# An antibody Fv against a glyoxalase-family protein

The target was a bacterial glyoxalase/fosfomycin resistance/dioxygenase domain-containing protein.

Target sequence: MNPKTAREAEAAEFGRKLRGFGINLIVKDVLASVNFLREVLQMKVHRDNQDFAVVQSGRTYFQLHADHTYHSNPLPSLLPQEGARGAGVELRLYEIDPDECEVRARKLDFVILKKSEDRPHGLRECYILDNDGYCWVPSRTTENKSNNS

Starting Fv, numbered sequentially along each chain: VH: EVQLLESGGGVVQPGGSLRLSCAASGFTFSENAFNWVRQAPGRGLEWVSAIYSSPDDTYYADSVKGRFTISRDNSKNTLYLQMNSLRAEDTAVYYCAKHQLVFMDPDDPENFEYWGQGTLVTVSS VL: DIVMTQSPLSLPVTPGEPASISCRSSQSLLDSYGDNAVDWYLQKPGQSPQLLIYLASNRYSGVPDRFSGSGSGTDFTLKISRVEAEDVGVYYCMQVLEFPKTFGQGTRLEIK

Modelled complex:
Amino acid sequence: MNPKTAREAEAAEFGRKLRGFGINLIVKDVLASVNFLREVLQMKVHRDNQDFAVVQSGRTYFQLHADHTYHSNPLPSLLPQEGARGAGVELRLYEIDPDECEVRARKLDFVILKKSEDRPHGLRECYILDNDGYCWVPSRTTENKSNNS
Amino acid sequence: EVQLLESGGGVVQPGGSLRLSCAASGFTFSENAFNWVRQAPGRGLEWVSAIYSSPDDTYYADSVKGRFTISRDNSKNTLYLQMNSLRAEDTAVYYCAKHQLVFMDPDDPENFEYWGQGTLVTVSS
Amino acid sequence: DIVMTQSPLSLPVTPGEPASISCRSSQSLLDSYGDNAVDWYLQKPGQSPQLLIYLASNRYSGVPDRFSGSGSGTDFTLKISRVEAEDVGVYYCMQVLEFPKTFGQGTRLEIK
């Protein structure tokens, strides 16, 4: 019998507090991904090491997990060895200024897949690729342009 | 406002039993972890026991294993410490404390650490 | 069990001067997340303990910035840059790496 350490009990308690929808992103380099999330998207990172990170955006928590932590799990075999991960997925963020994220992404040489622009669905948004090619879409509600007159 | 209120302390003979209660309000009880910490008169702090949101996820100091049982009743928002086979060395003020979870935002009030005022247990020699 | 050893056990301080409290553990407190699993508490006279510093160096919400924590591995320090009268009480370090969690003996800070 292997009793939990106090830190393992903490990790289990974190798992039990998660509610609703969740995402674990499989990444090549956790600390590089944390740098993107902190610097471009200004997310809070609560725990991080070479194996994983716990990240917070608004009230939502999600996780990063390094490729090497998926030993017997078949899911990593579906990831491209080269090229962008997350084909067919937009990681959408609301109430986050896309223009500010775009400026920070350009300063740090991240790819801007689509620049900030107003969209017919009432949002201003841009498309930014992280270091693994996951596509992040920060957005805010569009401004009422009639107020400029 | 968060409140933790211990009760059930008193004077008991060696070998006797007491059940301490910690009534909680102002936060989501069922989603939080708790500790019991004791302090003998004029002495330092000693961690006694912890329980997490899963009721079977419990831990004890070696000095109390087999004699004390931590439990919770989520329907009453109450934490318990059943103390059996009491000894003179168990004489202390017993505090309950809501645990801070560091995997989540420490500035979120739901994750704050709070302590009760303590309840005195005296085991007469 | 992990033994936490504090020094000094008694610390008289002149108001406005710095104070430093040492805590040594019987083994490394570095956890698998890269954090040092030690917390610091203050118990003011007649009060319940209150958290000051968690995971060696993080100031708990609402704690004045004159309090700071540092150290790694087995050696940890709590510093108060300018002691105020309200800082009087007993300071405890506690390891939170392993069960049972364990406190140091306490350091009584008093005003000269």

Every structure and outcome described here was computed, and none was measured.

## The light-chain loops and their neighbours

Scoring light Gly34 to Arg suggested essentially unchanged binding. Glycine in this CDR-L1 position had made no steady contact. Arginine reached target Asn49 and packed against it but formed no salt bridge, and the starting design remained the running best.

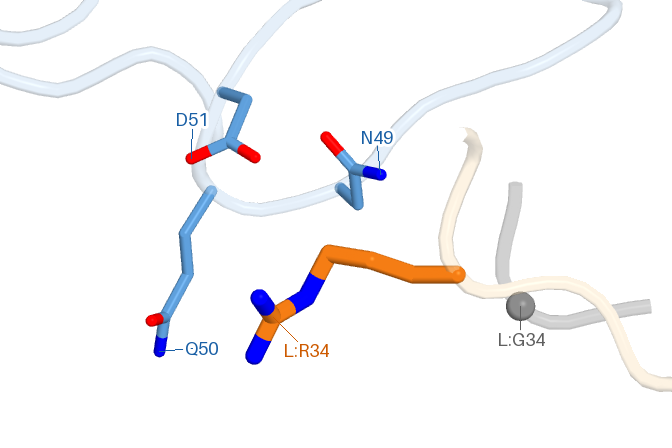
Light Gly34 to Arg near target Asn49, Gln50 and Asp51, with the old side chain gray, the new one orange and the target's residues blue. Each close-up shows one of several predicted models, with close polar atoms joined by dashes; the discussion ignores those that don't recur across predictions.

The predicted effect of light Glu98 to Met was neutral. In CDR-L3, the glutamate had only grazed target Ala6, whereas methionine rested against target Thr5. Light Ser32 meanwhile lost its backbone hydrogen bond to target Asn49, so a small gain may have offset a small loss. The edit was not kept.

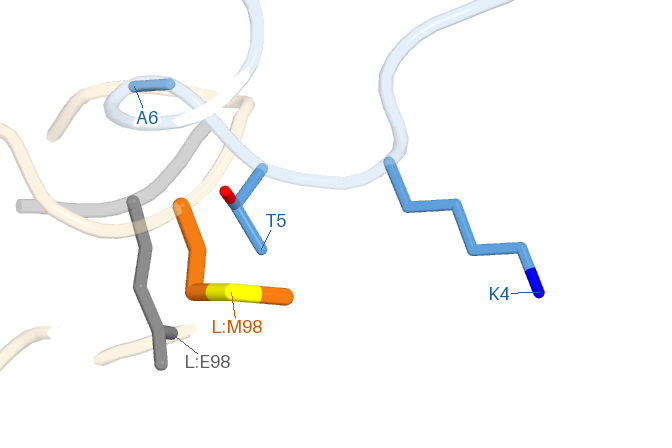
Light Glu98 to Met beside target Lys4, Thr5 and Ala6.

## The charged contacts

A mutant combining heavy Asp57 to Glu, heavy Leu101 to Asp and light Gly34 to Arg was scored against the running best, and its predicted binding was better. Heavy Glu57, in CDR-H2, preserved the salt bridges to target Lys4 and Arg16. In CDR-H3, heavy Leu101 had lain across target Glu10, Glu13, Phe14 and Lys17, a largely charged stretch of helix; aspartate traded that broad packing for a salt bridge to Lys17.

Light Arg34 now hydrogen-bonded to target Gln50 and paired with target Asp51, while light Tyr33 gained packing on target Arg7 and Ala11. Better charge matching was a plausible cause, though no single edit could be credited. All three were carried forward in the new running best.

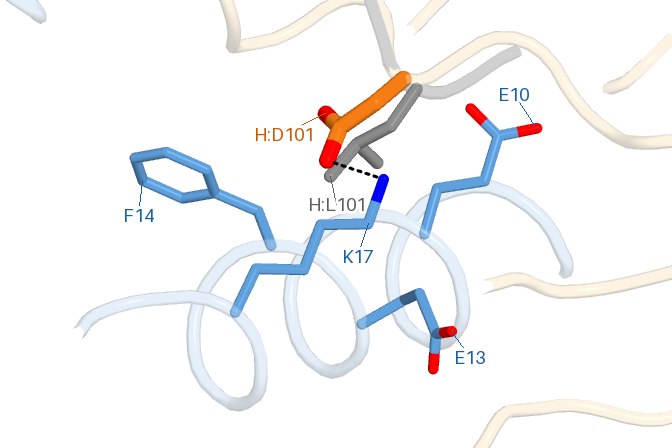
Heavy Leu101 to Asp against target Glu10, Glu13, Phe14 and Lys17.

Light Leu97 to Pro gave a large loss in predicted affinity and was discarded. The backbone of this CDR-L3 residue had hydrogen-bonded to the backbone of target Ala6 and Arg7. The mutant could not be placed reliably, but proline's rigid ring may have denied the loop the shape those bonds required.

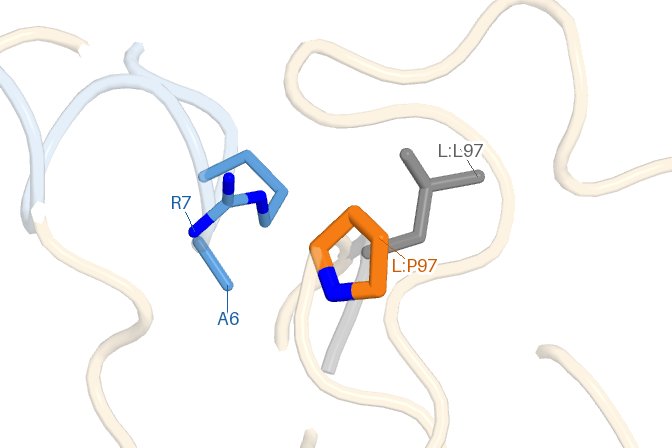
Light Leu97 to Pro, laid onto the earlier pose near target Ala6 and Arg7.

Predicted affinity went down with heavy Asp105 to Leu. Like the aspartate, leucine in this CDR-H3 position packed against target His46 and Gln56 and kept a backbone hydrogen bond to target Tyr61. It could not form the salt bridge to target Lys44, which probably explained the drop, although heavy Met104 also lost contact with target Lys17. Aspartate stayed.

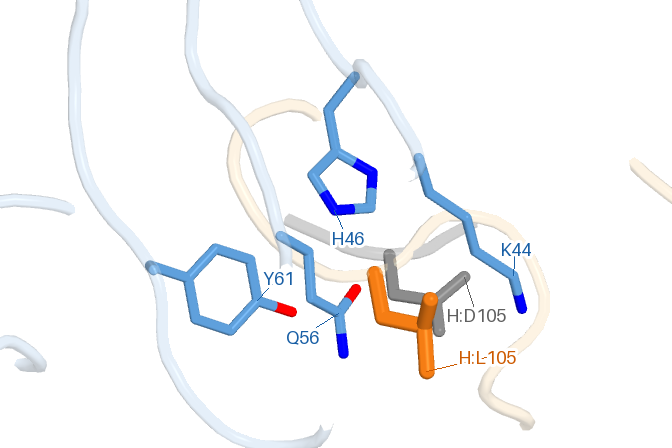
Heavy Asp105 to Leu among target Lys44, His46, Gln56 and Tyr61.

## Packing along the target helix

Changing light Leu55 to Trp sharply decreased the binder's predicted affinity. The CDR-L2 leucine had packed against target Arg7, and with tryptophan no dependable binding arrangement emerged. The indole may have been too bulky for the space beside the arginine, and leucine was retained.

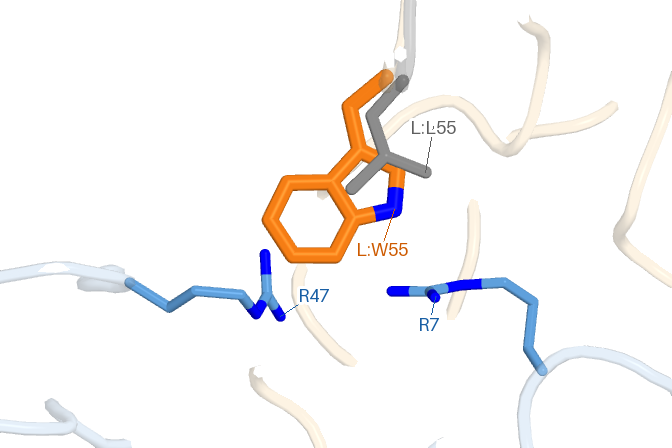
Light Leu55 to Trp, laid onto the earlier pose near target Arg7 and Arg47.

Scoring heavy Phe103 to Ala together with light Leu55 to Gly and light Phe99 to Leu suggested much poorer binding. Heavy Phe103, in CDR-H3, had bridged target Ala11 and Phe14 on the helix and Arg47 and Phe52 on the strands. Light Phe99, in CDR-L3, had covered target Thr5, Ala6 and Ala9. All three edits removed nonpolar surface, but the model was too uncertain to show which mattered most. None was kept.

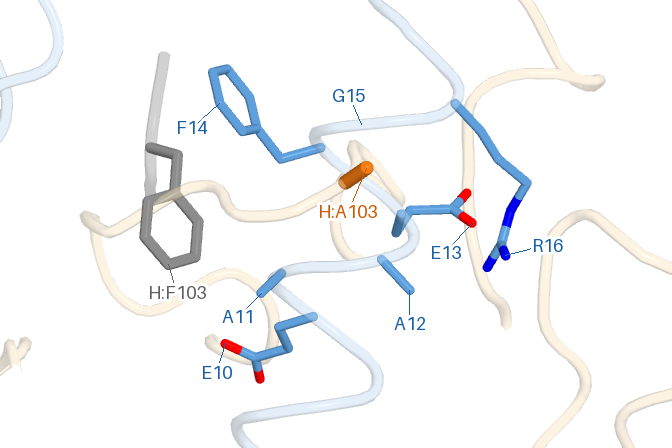
Heavy Phe103 to Ala, laid onto the earlier pose beside target Glu10, Ala11 and Phe14.

The combined effect of heavy Met104 to Ala, light Arg34 back to Gly and light Phe99 to Tyr on predicted binding was negative. In CDR-H3, alanine still touched target Phe14 and Tyr61 but no longer reached target Lys17. Glycine gave up the bonds to target Gln50 and Asp51, and tyrosine lost target Ala9. Light Leu97 also lost its backbone bond to target Arg7. Any of these could have contributed, and the running best stood.

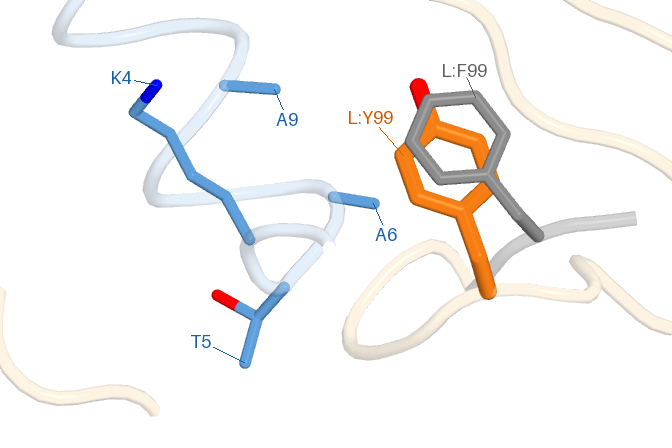
Light Phe99 to Tyr near target Lys4, Thr5, Ala6 and Ala9.

## CDR-H2 and the helix face

A mutant carrying heavy Glu57 to Tyr, heavy Val102 to Tyr and light Glu98 to Phe was predicted to bind far worse than the running best. Tyrosine could not replace the charge that heavy Glu57 offered target Lys4 and Arg16. The other two rings went where the original residues had only brushed the target. Crowding was possible, but without a trustworthy structure the cause remained open. The edits were dropped.

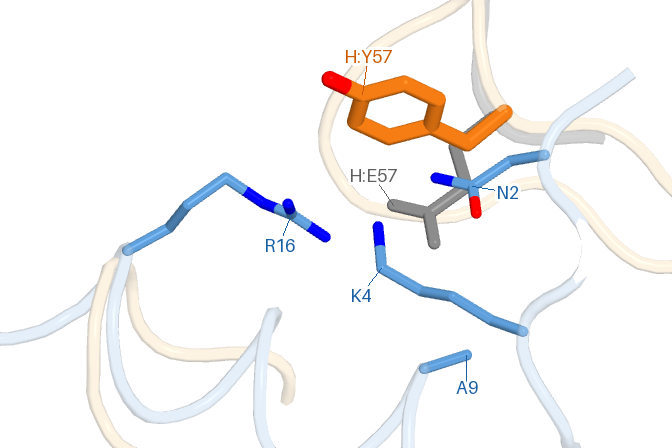
Heavy Glu57 to Tyr, laid onto the earlier pose near target Lys4, Ala9 and Arg16.

Heavy Tyr52 to Leu, heavy Tyr59 to Pro and light Leu97 to Phe together gave about the same predicted affinity. In CDR-H2, heavy Leu52 held target Ala9 but lost Glu13, and heavy Pro59 let go of Ala9. Light Phe97 kept the backbone bond to target Ala6, though not to Arg7. Heavy Val102 gained packing on target Glu10, while heavy Glu57 lost both salt bridges. The contacts did not explain this tolerance, which suggested that those bridges were dispensable here. The mutant was not adopted.

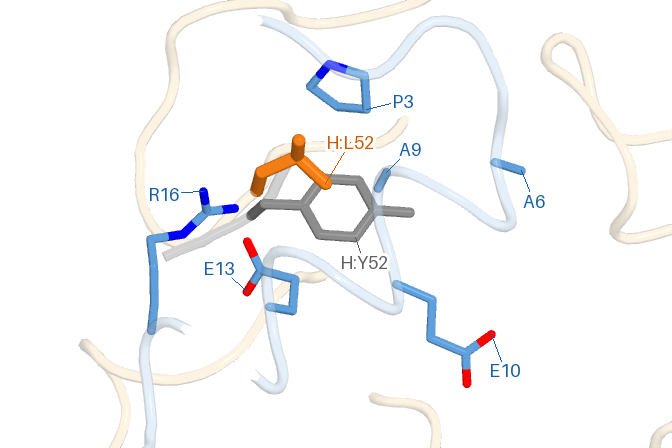
Heavy Tyr52 to Leu facing target Ala9, Glu10 and Glu13.

## CDR-L1 and target Arg7

Predicted affinity fell steeply with light Tyr33 to Asp. The tyrosine had packed against target Arg7, Ala11 and Phe52, with a backbone hydrogen bond to target Asn49. The mutant yielded no credible complex. A short, charged side chain presumably could not fill this partly nonpolar site, even with an arginine nearby, so tyrosine stayed.

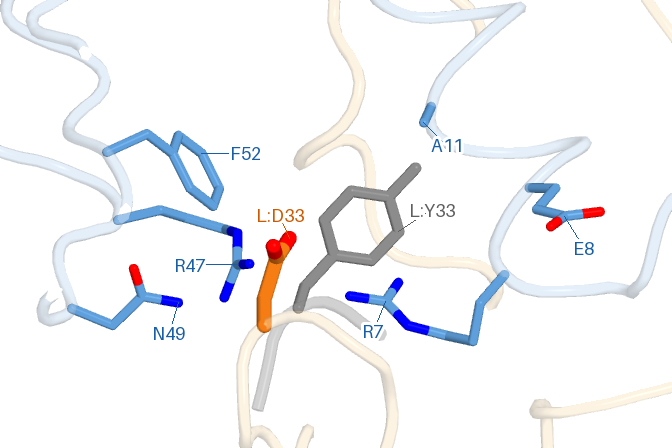
Light Tyr33 to Asp, laid onto the earlier pose among target Arg7, Ala11, Asn49 and Phe52.

Introducing heavy Phe103 to Pro, light Tyr33 to His and light Leu97 to Ser greatly decreased predicted affinity. The Fv settled in a different orientation, where heavy Pro103 touched only target Phe52, light His33 bonded to target His46, and light Ser97 had no lasting contact. Replacing both large rings that bridged helix and strands may have unseated the binder, although the edits could not be separated. All were rejected.

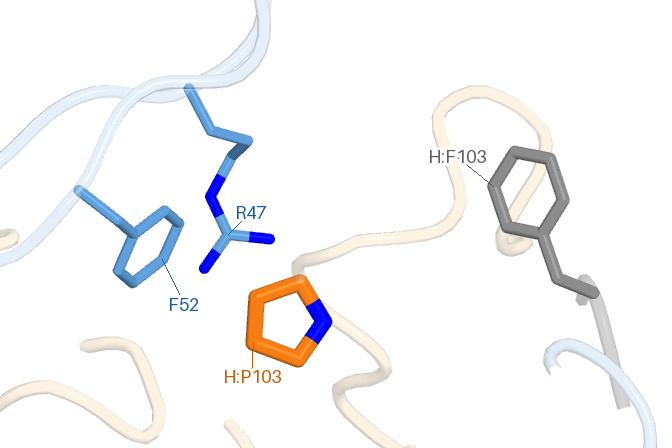
Heavy Phe103 to Pro near target Arg47 and Phe52, with the old binder laid onto the new pose.

Scoring light Asp31 to Ala suggested far weaker binding. This CDR-L1 aspartate had packed against target Arg7 and formed a salt bridge with it. Without the carboxylate, the binder's position became uncertain, which pointed to the charge pair as an anchor. Aspartate was retained.

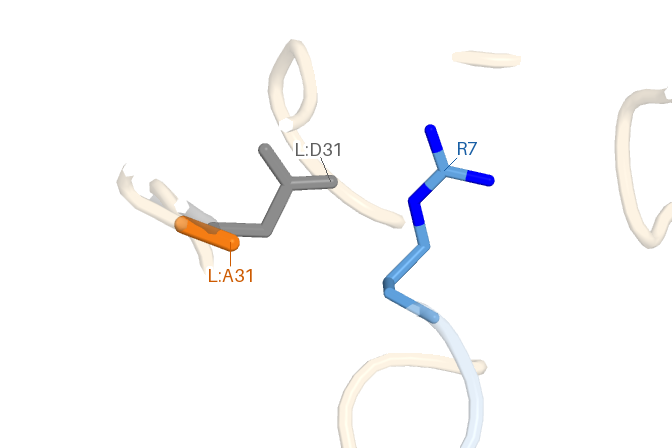
Light Asp31 to Ala, laid onto the earlier pose beside target Arg7.

## The CDR3 loops and CDR-L2

The predicted effect of heavy Phe112 to Lys on binding was positive. Neither residue at this CDR-H3 position made steady contact with the target, and heavy Met104 lost its packing on target Lys17. The contacts therefore did not explain the gain, which may have arisen indirectly through loop shape or charge. This mutant became the running best.

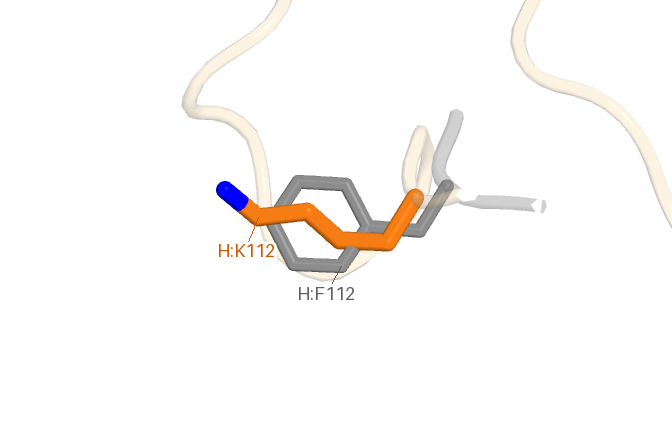
Heavy Phe112 to Lys, with no target residue close enough to be drawn.

The light Phe99 to Lys mutant was judged to have worse predicted binding than the running best. Lysine hydrogen-bonded to the backbone of target Lys4 and Thr5 and still touched Ala6, but lost the ring's packing on Thr5 and Ala9. Nonpolar cover seemed worth more here than new hydrogen bonds, and phenylalanine stayed.

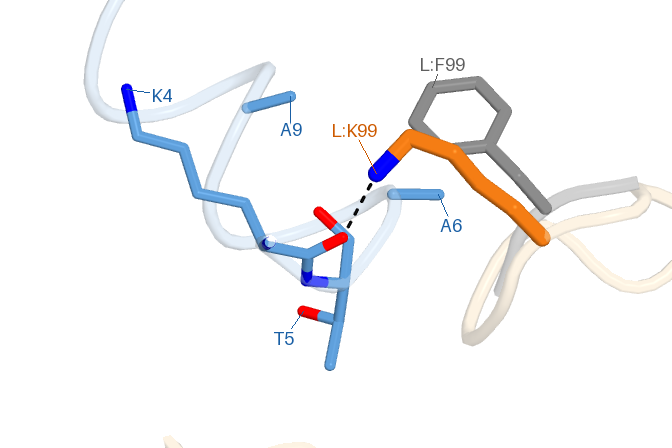
Light Phe99 to Lys near target Lys4, Thr5, Ala6 and Ala9.

Heavy Met104 to Ala, light Arg34 to Gly and light Phe99 to Tyr, now made alongside heavy Lys112, gave a large loss in predicted affinity. Alanine kept methionine's partners, target Phe14 and Tyr61, but glycine again surrendered target Gln50 and Asp51, and tyrosine packed only against target Ala6. Light Leu97 and heavy Tyr52 lost hydrogen bonds to target Arg7 and Glu10, respectively. Gains elsewhere, including a salt bridge from light Lys101 to target Glu10, apparently did not compensate. The edits were discarded.

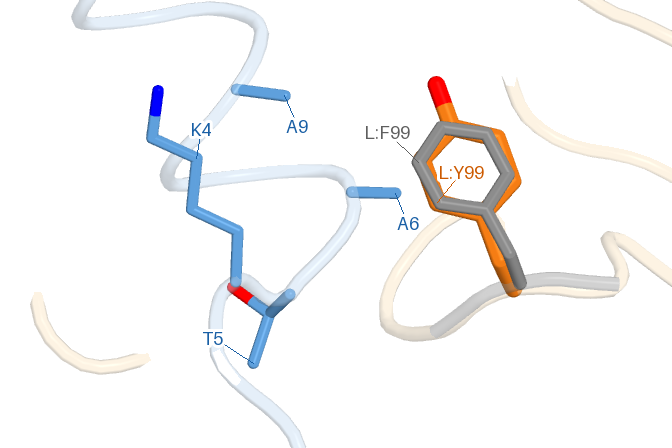
Light Phe99 to Tyr beside target Lys4, Thr5, Ala6 and Ala9.

Predicted affinity went down with light Leu55 to Tyr. Tyrosine preserved the packing on target Arg7 and added a hydrogen bond to it. However, light Ala37 lost contact with that arginine while heavy Phe103 gained it. As with tryptophan, a larger ring may have disturbed a close fit, so leucine was kept.

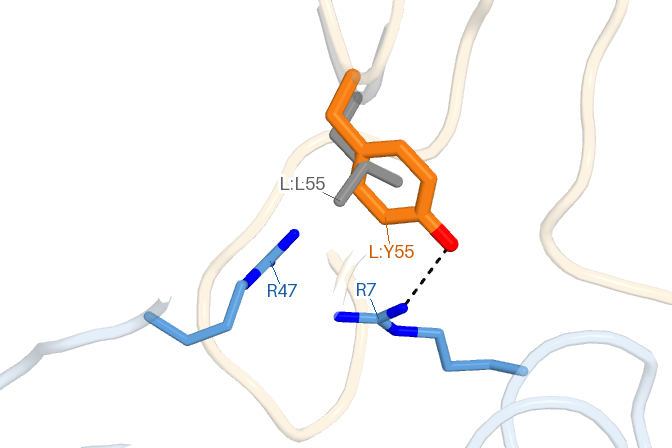
Light Leu55 to Tyr near target Arg7 and Arg47.

## The whole interface

The best design overall carried heavy Asp57 to Glu, heavy Leu101 to Asp, heavy Phe112 to Lys and light Gly34 to Arg. It was predicted to bind far better than the start, with a confidently modelled interface.

Final sequence: VH: EVQLLESGGGVVQPGGSLRLSCAASGFTFSENAFNWVRQAPGRGLEWVSAIYSSPDETYYADSVKGRFTISRDNSKNTLYLQMNSLRAEDTAVYYCAKHQDVFMDPDDPENKEYWGQGTLVTVSS VL: DIVMTQSPLSLPVTPGEPASISCRSSQSLLDSYRDNAVDWYLQKPGQSPQLLIYLASNRYSGVPDRFSGSGSGTDFTLKISRVEAEDVGVYYCMQVLEFPKTFGQGTRLEIK

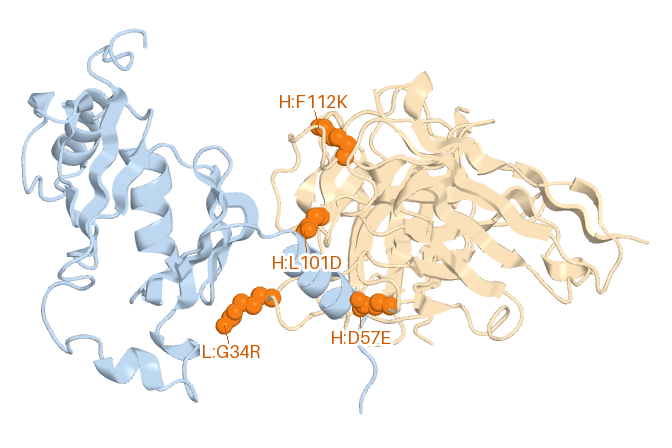
The final complex, with the target pale blue, the binder pale orange and side chains that differ from the start as orange spheres.

The predictions favored acidic side chains opposite the target's basic ones, most clearly light Asp31 at target Arg7 and heavy Asp105 at target Lys44. Heavy Asp101 at target Lys17 and light Arg34 at target Asp51 fitted the same charge matching, but helped only within a group of edits. Heavy Lys112 was favored without touching the target.

They also favored aromatic rings at light Tyr33, against target Ala11 and Phe52, and light Phe99, over target Thr5, Ala6 and Ala9. Heavy Phe103 appeared to play a similar part between helix and strands, though it was never changed alone. Light position 55 suited leucine, and light position 97 needed a backbone able to bond to the start of the target helix. The changes to avoid were removing the charges of light Asp31 or heavy Asp105, putting charges in place of light Tyr33 or Phe99, large rings at light 55, and proline at light 97.